# Nanobody mutations against a Flavobacteriales helix-turn-helix transcriptional regulator

Target sequence: MVDKIDFQKALGRRIKDLRETKNVSQAELAALCNFEKSNMNRIESGKTCPSSYTLYKISTALEVKLSEVTSVIS

Starting nanobody: EVQLVESGGGLVQAGGSLRLSCAASGSIAGAYIVGWYRQAPGKQRVVVASIYINGATAYSNSVKGRFTISRDNAKNTVYLQMNSLKPEDTAVYYCWLWDLDDNDYWGQGTQVTVSS

A model of the two together, with the target as the first chain:
Amino acid sequence: MVDKIDFQKALGRRIKDLRETKNVSQAELAALCNFEKSNMNRIESGKTCPSSYTLYKISTALEVKLSEVTSVIS
Amino acid sequence: EVQLVESGGGLVQAGGSLRLSCAASGSIAGAYIVGWYRQAPGKQRVVVASIYINGATAYSNSVKGRFTISRDNAKNTVYLQMNSLKPEDTAVYYCWLWDLDDNDYWGQGTQVTVSS
Repeated sequence: MVDKIDFQKALGRRIKDLRETKNVSQAELAALCNFEKSNMNRIESGKTCPSSYTLYKISTALEVKLSEVTSVIS
Repeated sequence: EVQLVESGGGLVQAGGSLRLSCAASGSIAGAYIVGWYRQAPGKQRVVVASIYINGATAYSNSVKGRFTISRDNAKNTVYLQMNSLKPEDTAVYYCWLWDLDDNDYWGQGTQVTVSS
């Protein structure tokens, strides 16, 4: 079982990585998800654990499957 | 401390192929993400491809289908196979490694030039 801090870091970095491969800025992703930019930054830097619904919104905005976002955790 | 050294860059005609290598001074078996960025003249450094410790990957849209990233933990080496090269792929290519402790490690870069 991976601990929560490592889980958050890995998930946040995956989101950043996928966003950058789509050439989407952090501000653009936050806007697409109706998030404050600071909240998006906390998610990507691994400072918070996003809900499954938050991950769904992010995956939809990036046009990737939710499973692609979470695949780095398993 | 990990040191990264890229090789395999050079001049190649459009439609050709190159294979970049990145040798690490330490074990990459525990590296969470390894990957390649590139920087074209006058542009910012952007992600090309990444490969995660569990084998998951990501590719920029501009290289998807043409480039393949792989890692060989036994040789402490990361590879980027670049096929169907285009002049737009001309850049300095940087090997990059991220560990879970927010440490980024960068290579010195290798020049890839694709002539038309």

The site is a helical stretch of the target from D6 to K22, rich in charged residues, together with S71 and the loop residues V72 and I73. The nanobody meets it with all three CDRs and part of its framework. Numbering is sequential along each chain rather than by an antibody scheme, and mutations are always in the nanobody.

Every structure and outcome here is a computer prediction, untested by experiment.

## 1. Y32W and N54D

In CDR1, Y32 rests on target A10 and hydrogen-bonds to the V72 backbone. In CDR2, N54 bonds to the target's S71 backbone and touches V72. The Y32W/N54D variant is predicted to bind far less strongly than the start. No reliable pose emerges. Tryptophan may be too bulky, or aspartate may fail because it cannot donate a hydrogen bond.

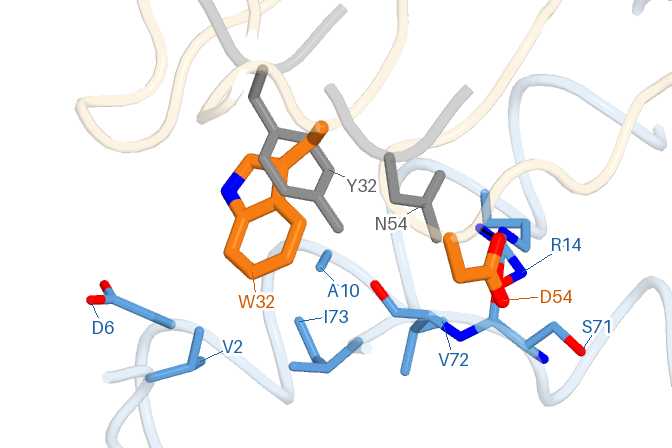
Y32W and N54D near target A10, S71 and V72, with old side chains gray, new ones orange and target residues blue. The close-ups each come from a single predicted structure, whose polar contacts are dashed; some don't hold up in repeat predictions, and the text doesn't count them.

## 2. S50G and L100F

S50 in CDR2 hydrogen-bonds to target D17. L100 in CDR3 lies against target D6 and A10, with its backbone bonded to K9. Calculations indicate that the pair strongly disfavors complex formation. The nanobody has no dependable placement. Glycine removes the hydroxyl that bonds to D17, but this variant alone cannot separate the two mutations.

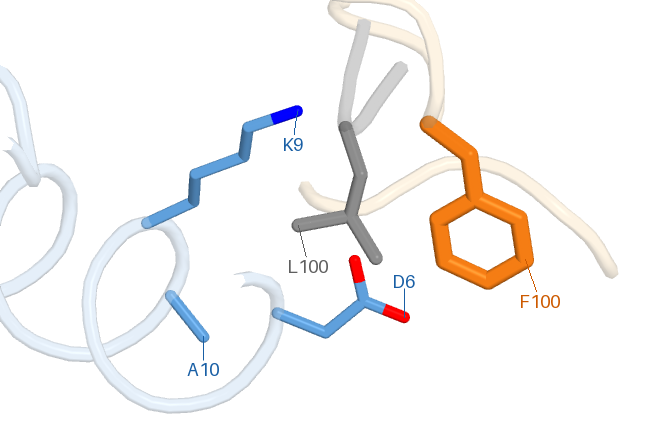
L100F beside target D6, K9 and A10, overlaid on the earlier design's pose.

## 3. A58L and D101N

A58 in CDR2 grazes target R14, D17, L18 and T21, while D101 in CDR3 only brushes K9. With A58L and D101N, predicted binding stays about where it was. L58 packs against D17, L18 and T21, and N101 remains peripheral. Nanobody T57 and N61 lose backbone hydrogen bonds to target R14 and T21, perhaps canceling the added packing. The starting design stays.

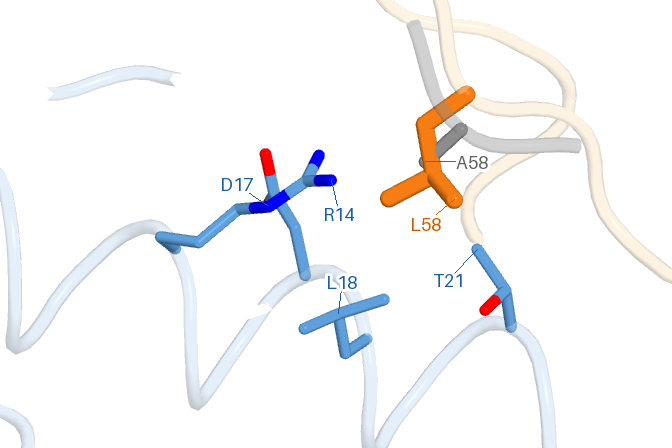
A58L among target R14, D17, L18 and T21.

## 4. L100F

This time only L100, over target D6 and A10, changes. Introduced into this binder, L100F improves predicted binding and gives the best design so far. The ring packs against D6, K9 and A10, although the backbone bond to K9 is lost. A broad, flat side chain probably covers this helix surface better. The result also points to S50G as the problem in variant 2.

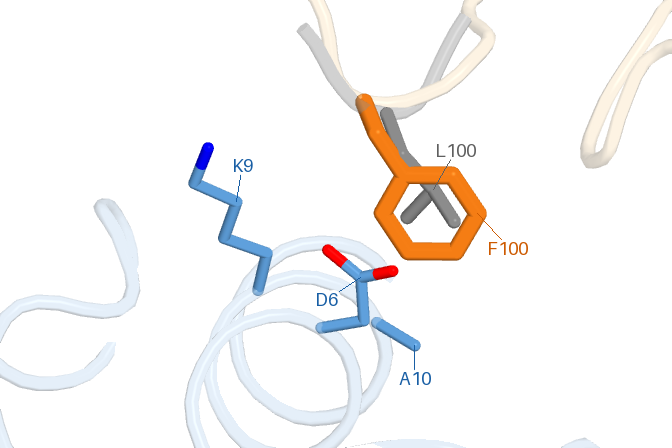
L100F beside target D6, K9 and A10.

## 5. F100Y

F100Y adds a hydroxyl to the ring lying on target D6, K9 and A10. It leaves predicted binding basically unmoved. Tyrosine keeps that packing and regains the backbone bond to K9, suggesting that the ring matters more than its tip. F100 stays.

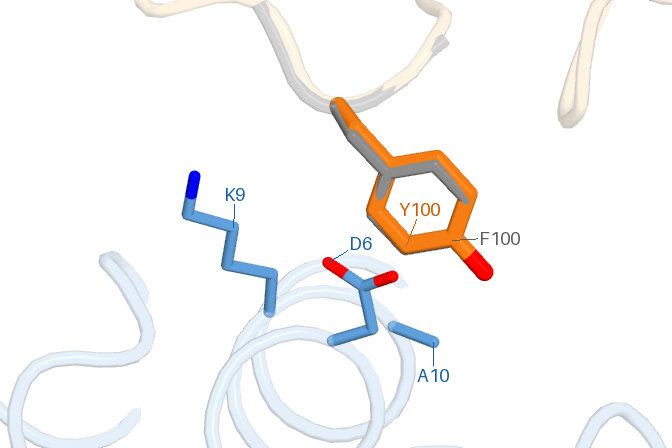
F100Y beside target D6, K9 and A10.

## 6. I53M and A58S

I53 in CDR2 makes no lasting target contact, and A58 sits loosely by target R14, D17, L18 and T21. The I53M/A58S variant is expected to bind more strongly and becomes the best design so far. M53 also has no steady contact, whereas S58 hydrogen-bonds to R14 and D17. That makes serine the likelier contributor, though it is not tested alone.

Nearby, Y32 shifts its hydrogen bond from the target's V72 backbone to that of A10 and packs on R13. I33 gains contact with target D17, and T57 loses its bond to R14.

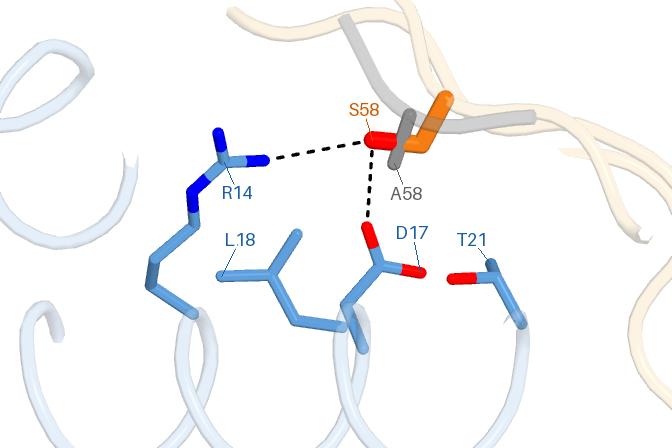
A58S among target R14, D17, L18 and T21.

## 7. S58L and F100L

S58 bonds to target R14 and D17, and F100 covers D6, K9 and A10. Calculations indicate that replacing both with leucine disfavors complex formation. L58 trades the hydrogen bonds for packing on D17, L18 and T21, and the new Y32 and I33 contacts disappear. L100 still reaches the same three residues, but its smaller surface may add to the loss, consistent with variant 4.

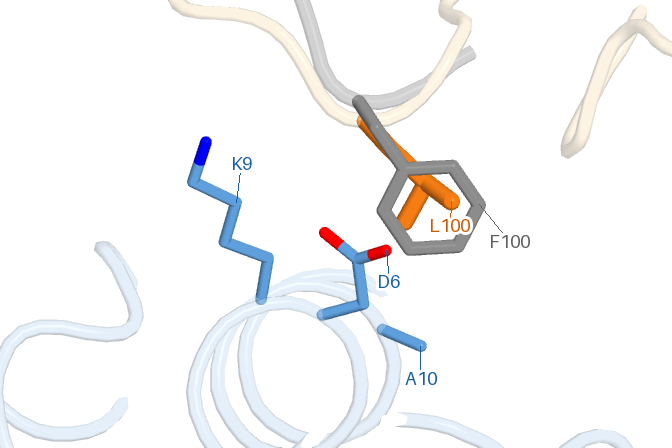
F100L beside target D6, K9 and A10.

## 8. I33R

I33 in CDR1 packs against target D17, close to R13. With I33R, predicted binding gets much worse, and no convincing pose is found. Arginine could in principle pair with D17, but it probably fits this space poorly and brings a positive charge near R13.

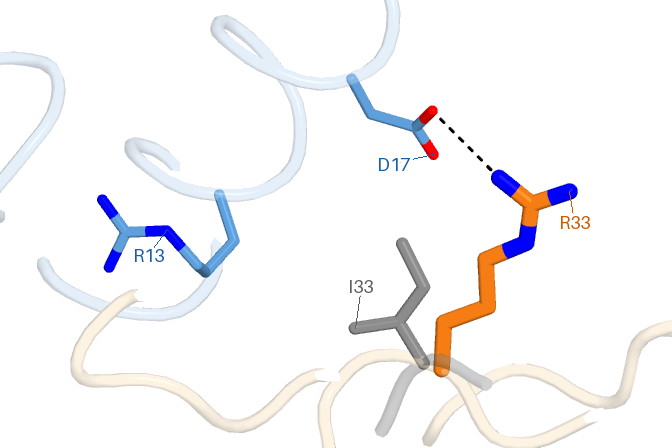
I33R near target R13 and D17.

## 9. Y52F

Y52 in CDR2 hydrogen-bonds to target R14 and D17 and packs against both, as well as V72. In this binder, Y52F severely impairs predicted binding. The model cannot place the nanobody with confidence. Since only the hydroxyl is removed, its hydrogen bonding appears central.

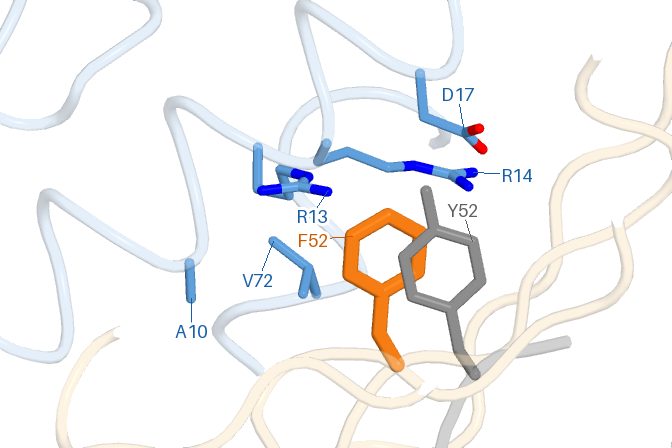
Y52F near target R14, D17 and V72.

## 10. Y52Q

Y52Q puts a flexible amide in place of the ring that contacts target R14, D17 and V72. It pushes predicted binding sharply downward, leaving no trustworthy pose. Glutamine can form hydrogen bonds, so polarity alone seems insufficient. The ring probably supplies packing and holds the hydroxyl in position.

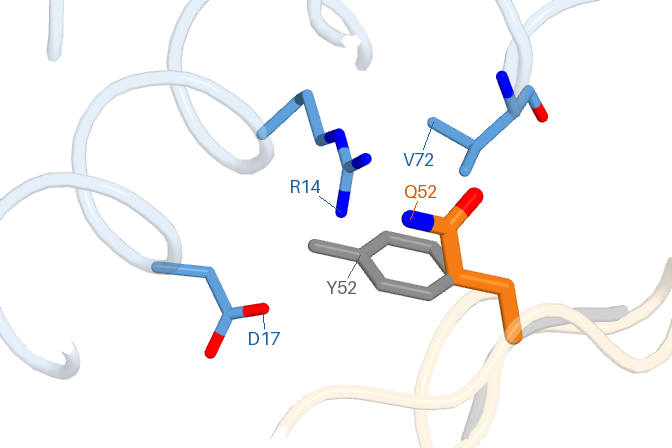
Y52Q near target R14, D17 and V72, overlaid on the earlier design's pose.

## 11. I33L and F100M

I33 touches target D17, and F100 lies on D6, K9 and A10. The I33L/F100M variant is predicted to bind far less strongly. Both new residues keep those partners, M100 adds a backbone bond to K9, and N54 gains contact with target V72. The contacts do not explain the drop.

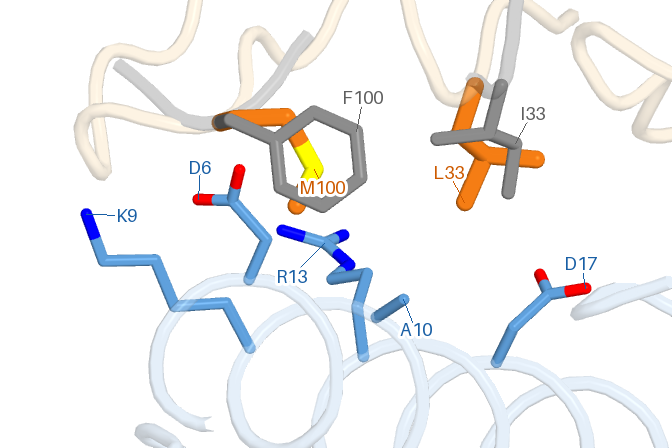
I33L and F100M with target D6, K9, A10, R13 and D17.

## 12. I33A

I33A shortens the side chain resting on target D17 to a methyl group. Calculations indicate that it strongly disfavors complex formation, with no settled pose. Alanine probably leaves a gap. Alongside the arginine and leucine variants, this suggests that isoleucine's particular size and branching matter.

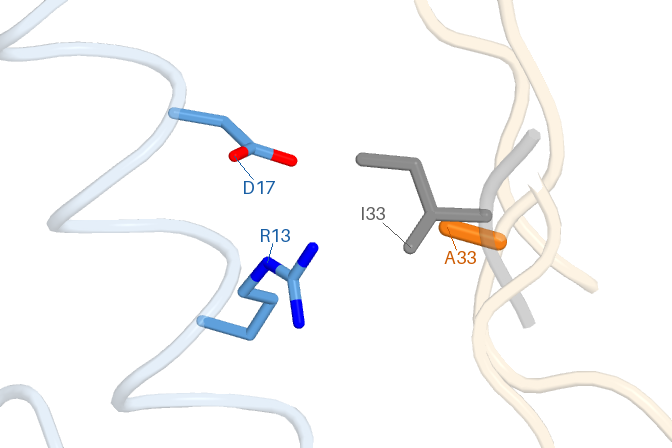
I33A near target R13 and D17.

## 13. S50N and Y52R

S50 and Y52 both hydrogen-bond to target D17, and Y52 also contacts R14 and V72. With S50N and Y52R, predicted binding gets far worse, and the pose is uncertain. Losing tyrosine could be enough, given variants 9 and 10. Arginine may also repel R14, and asparagine may crowd D17.

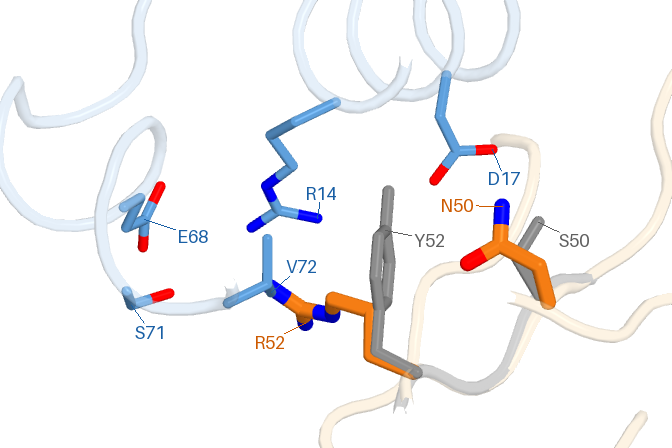
S50N and Y52R near target R14, D17 and V72, overlaid on the earlier design's pose.

## 14. Y32F and F100Y

Y32 packs on target A10, R13 and V72 and bonds to the A10 backbone, while F100 covers D6, K9 and A10. Introduced together, Y32F and F100Y improve predicted binding, giving the best design so far. F32 keeps its packing without the hydrogen bond, Y100 adds a backbone bond to K9, and nanobody W98 gains contact with A10.

F100Y alone was neutral in an earlier background, so Y32F or the combination probably accounts for the gain. The nonpolar A10 and V72 may suit a ring without a hydroxyl.

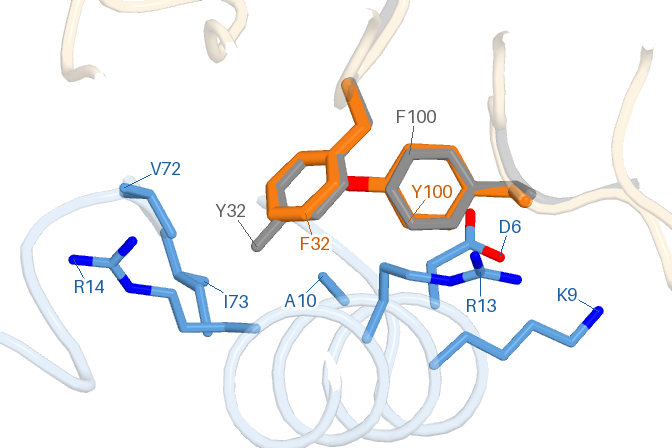
Y32F and F100Y with target D6, K9, A10, R13 and V72.

## 15. S58K and Y100F

S58 bonds to target R14 and D17. Y100 packs on D6, K9 and A10, with a backbone bond to K9. S58K with Y100F drives predicted binding steeply down, and no credible pose results. Phenylalanine served well at 100 earlier, so lysine is the main suspect: it removes the hydroxyl and puts a long, positive side chain beside R14.

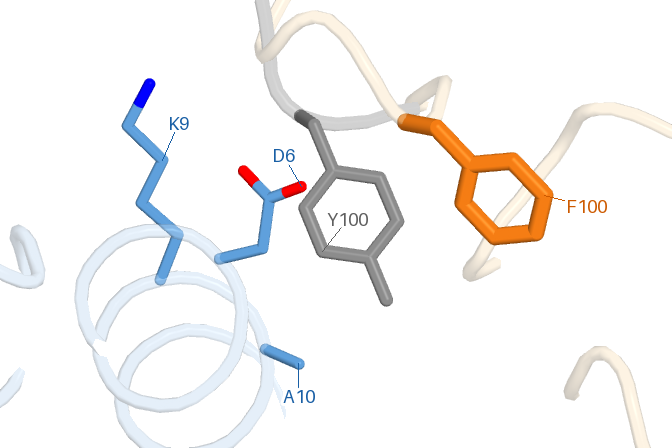
Y100F beside target D6, K9 and A10, overlaid on the earlier design's pose.

## 16. N54Q and Y100V

N54 hydrogen-bonds to the target's S71 backbone, and Y100 spans D6, K9 and A10. The N54Q/Y100V variant is expected to bind far less strongly, and its placement is unresolved. Glutamine may overreach S71, valine may cover too little of the helix, or both.

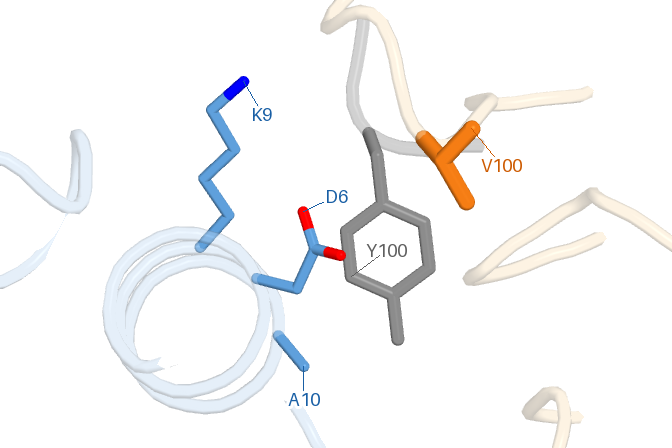
Y100V beside target D6, K9 and A10.

## The resulting design

The best design overall is variant 14, which carries Y32F, I53M, A58S and L100Y. It has a confidently modelled interface and is predicted to bind far better than the start.

Final sequence: EVQLVESGGGLVQAGGSLRLSCAASGSIAGAFIVGWYRQAPGKQRVVVASIYMNGATSYSNSVKGRFTISRDNAKNTVYLQMNSLKPEDTAVYYCWLWDYDDNDYWGQGTQVTVSS

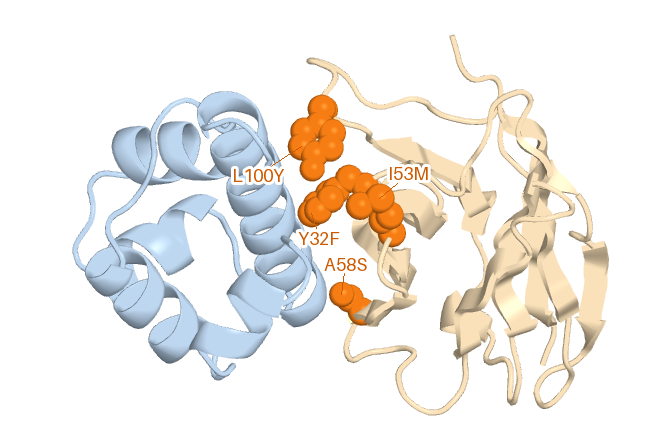
The whole final complex, with the target pale blue, the nanobody pale orange and side chains that differ from the start as orange spheres.

## What this target wants

The predictions favor hydroxyl groups around target R14 and D17. Nanobody S50 bonds to D17, while Y52 and S58 bond to both. Beside them, isoleucine is preferred at 33, against target R13 and D17.

Aromatic rings suit the neighboring surfaces: phenylalanine at 32 over target A10, R13 and V72, and phenylalanine or tyrosine at 100 over D6, K9 and A10. Asparagine at 54 supplies a bond to the S71 backbone, though it is never changed alone.

Other contacts are present but untested by mutation. Nanobody W98 packs on target K9, A10 and R13, and D104 forms a salt bridge with R13. Framework residues Y37, V47 and N61 engage target E20 and T21.

The predictions argue against replacing Y52 or I33, even conservatively. With less certainty, they also disfavor removing the hydroxyl at 50 or 58, placing long positive side chains near target R13 and R14, and giving up the ring at 100.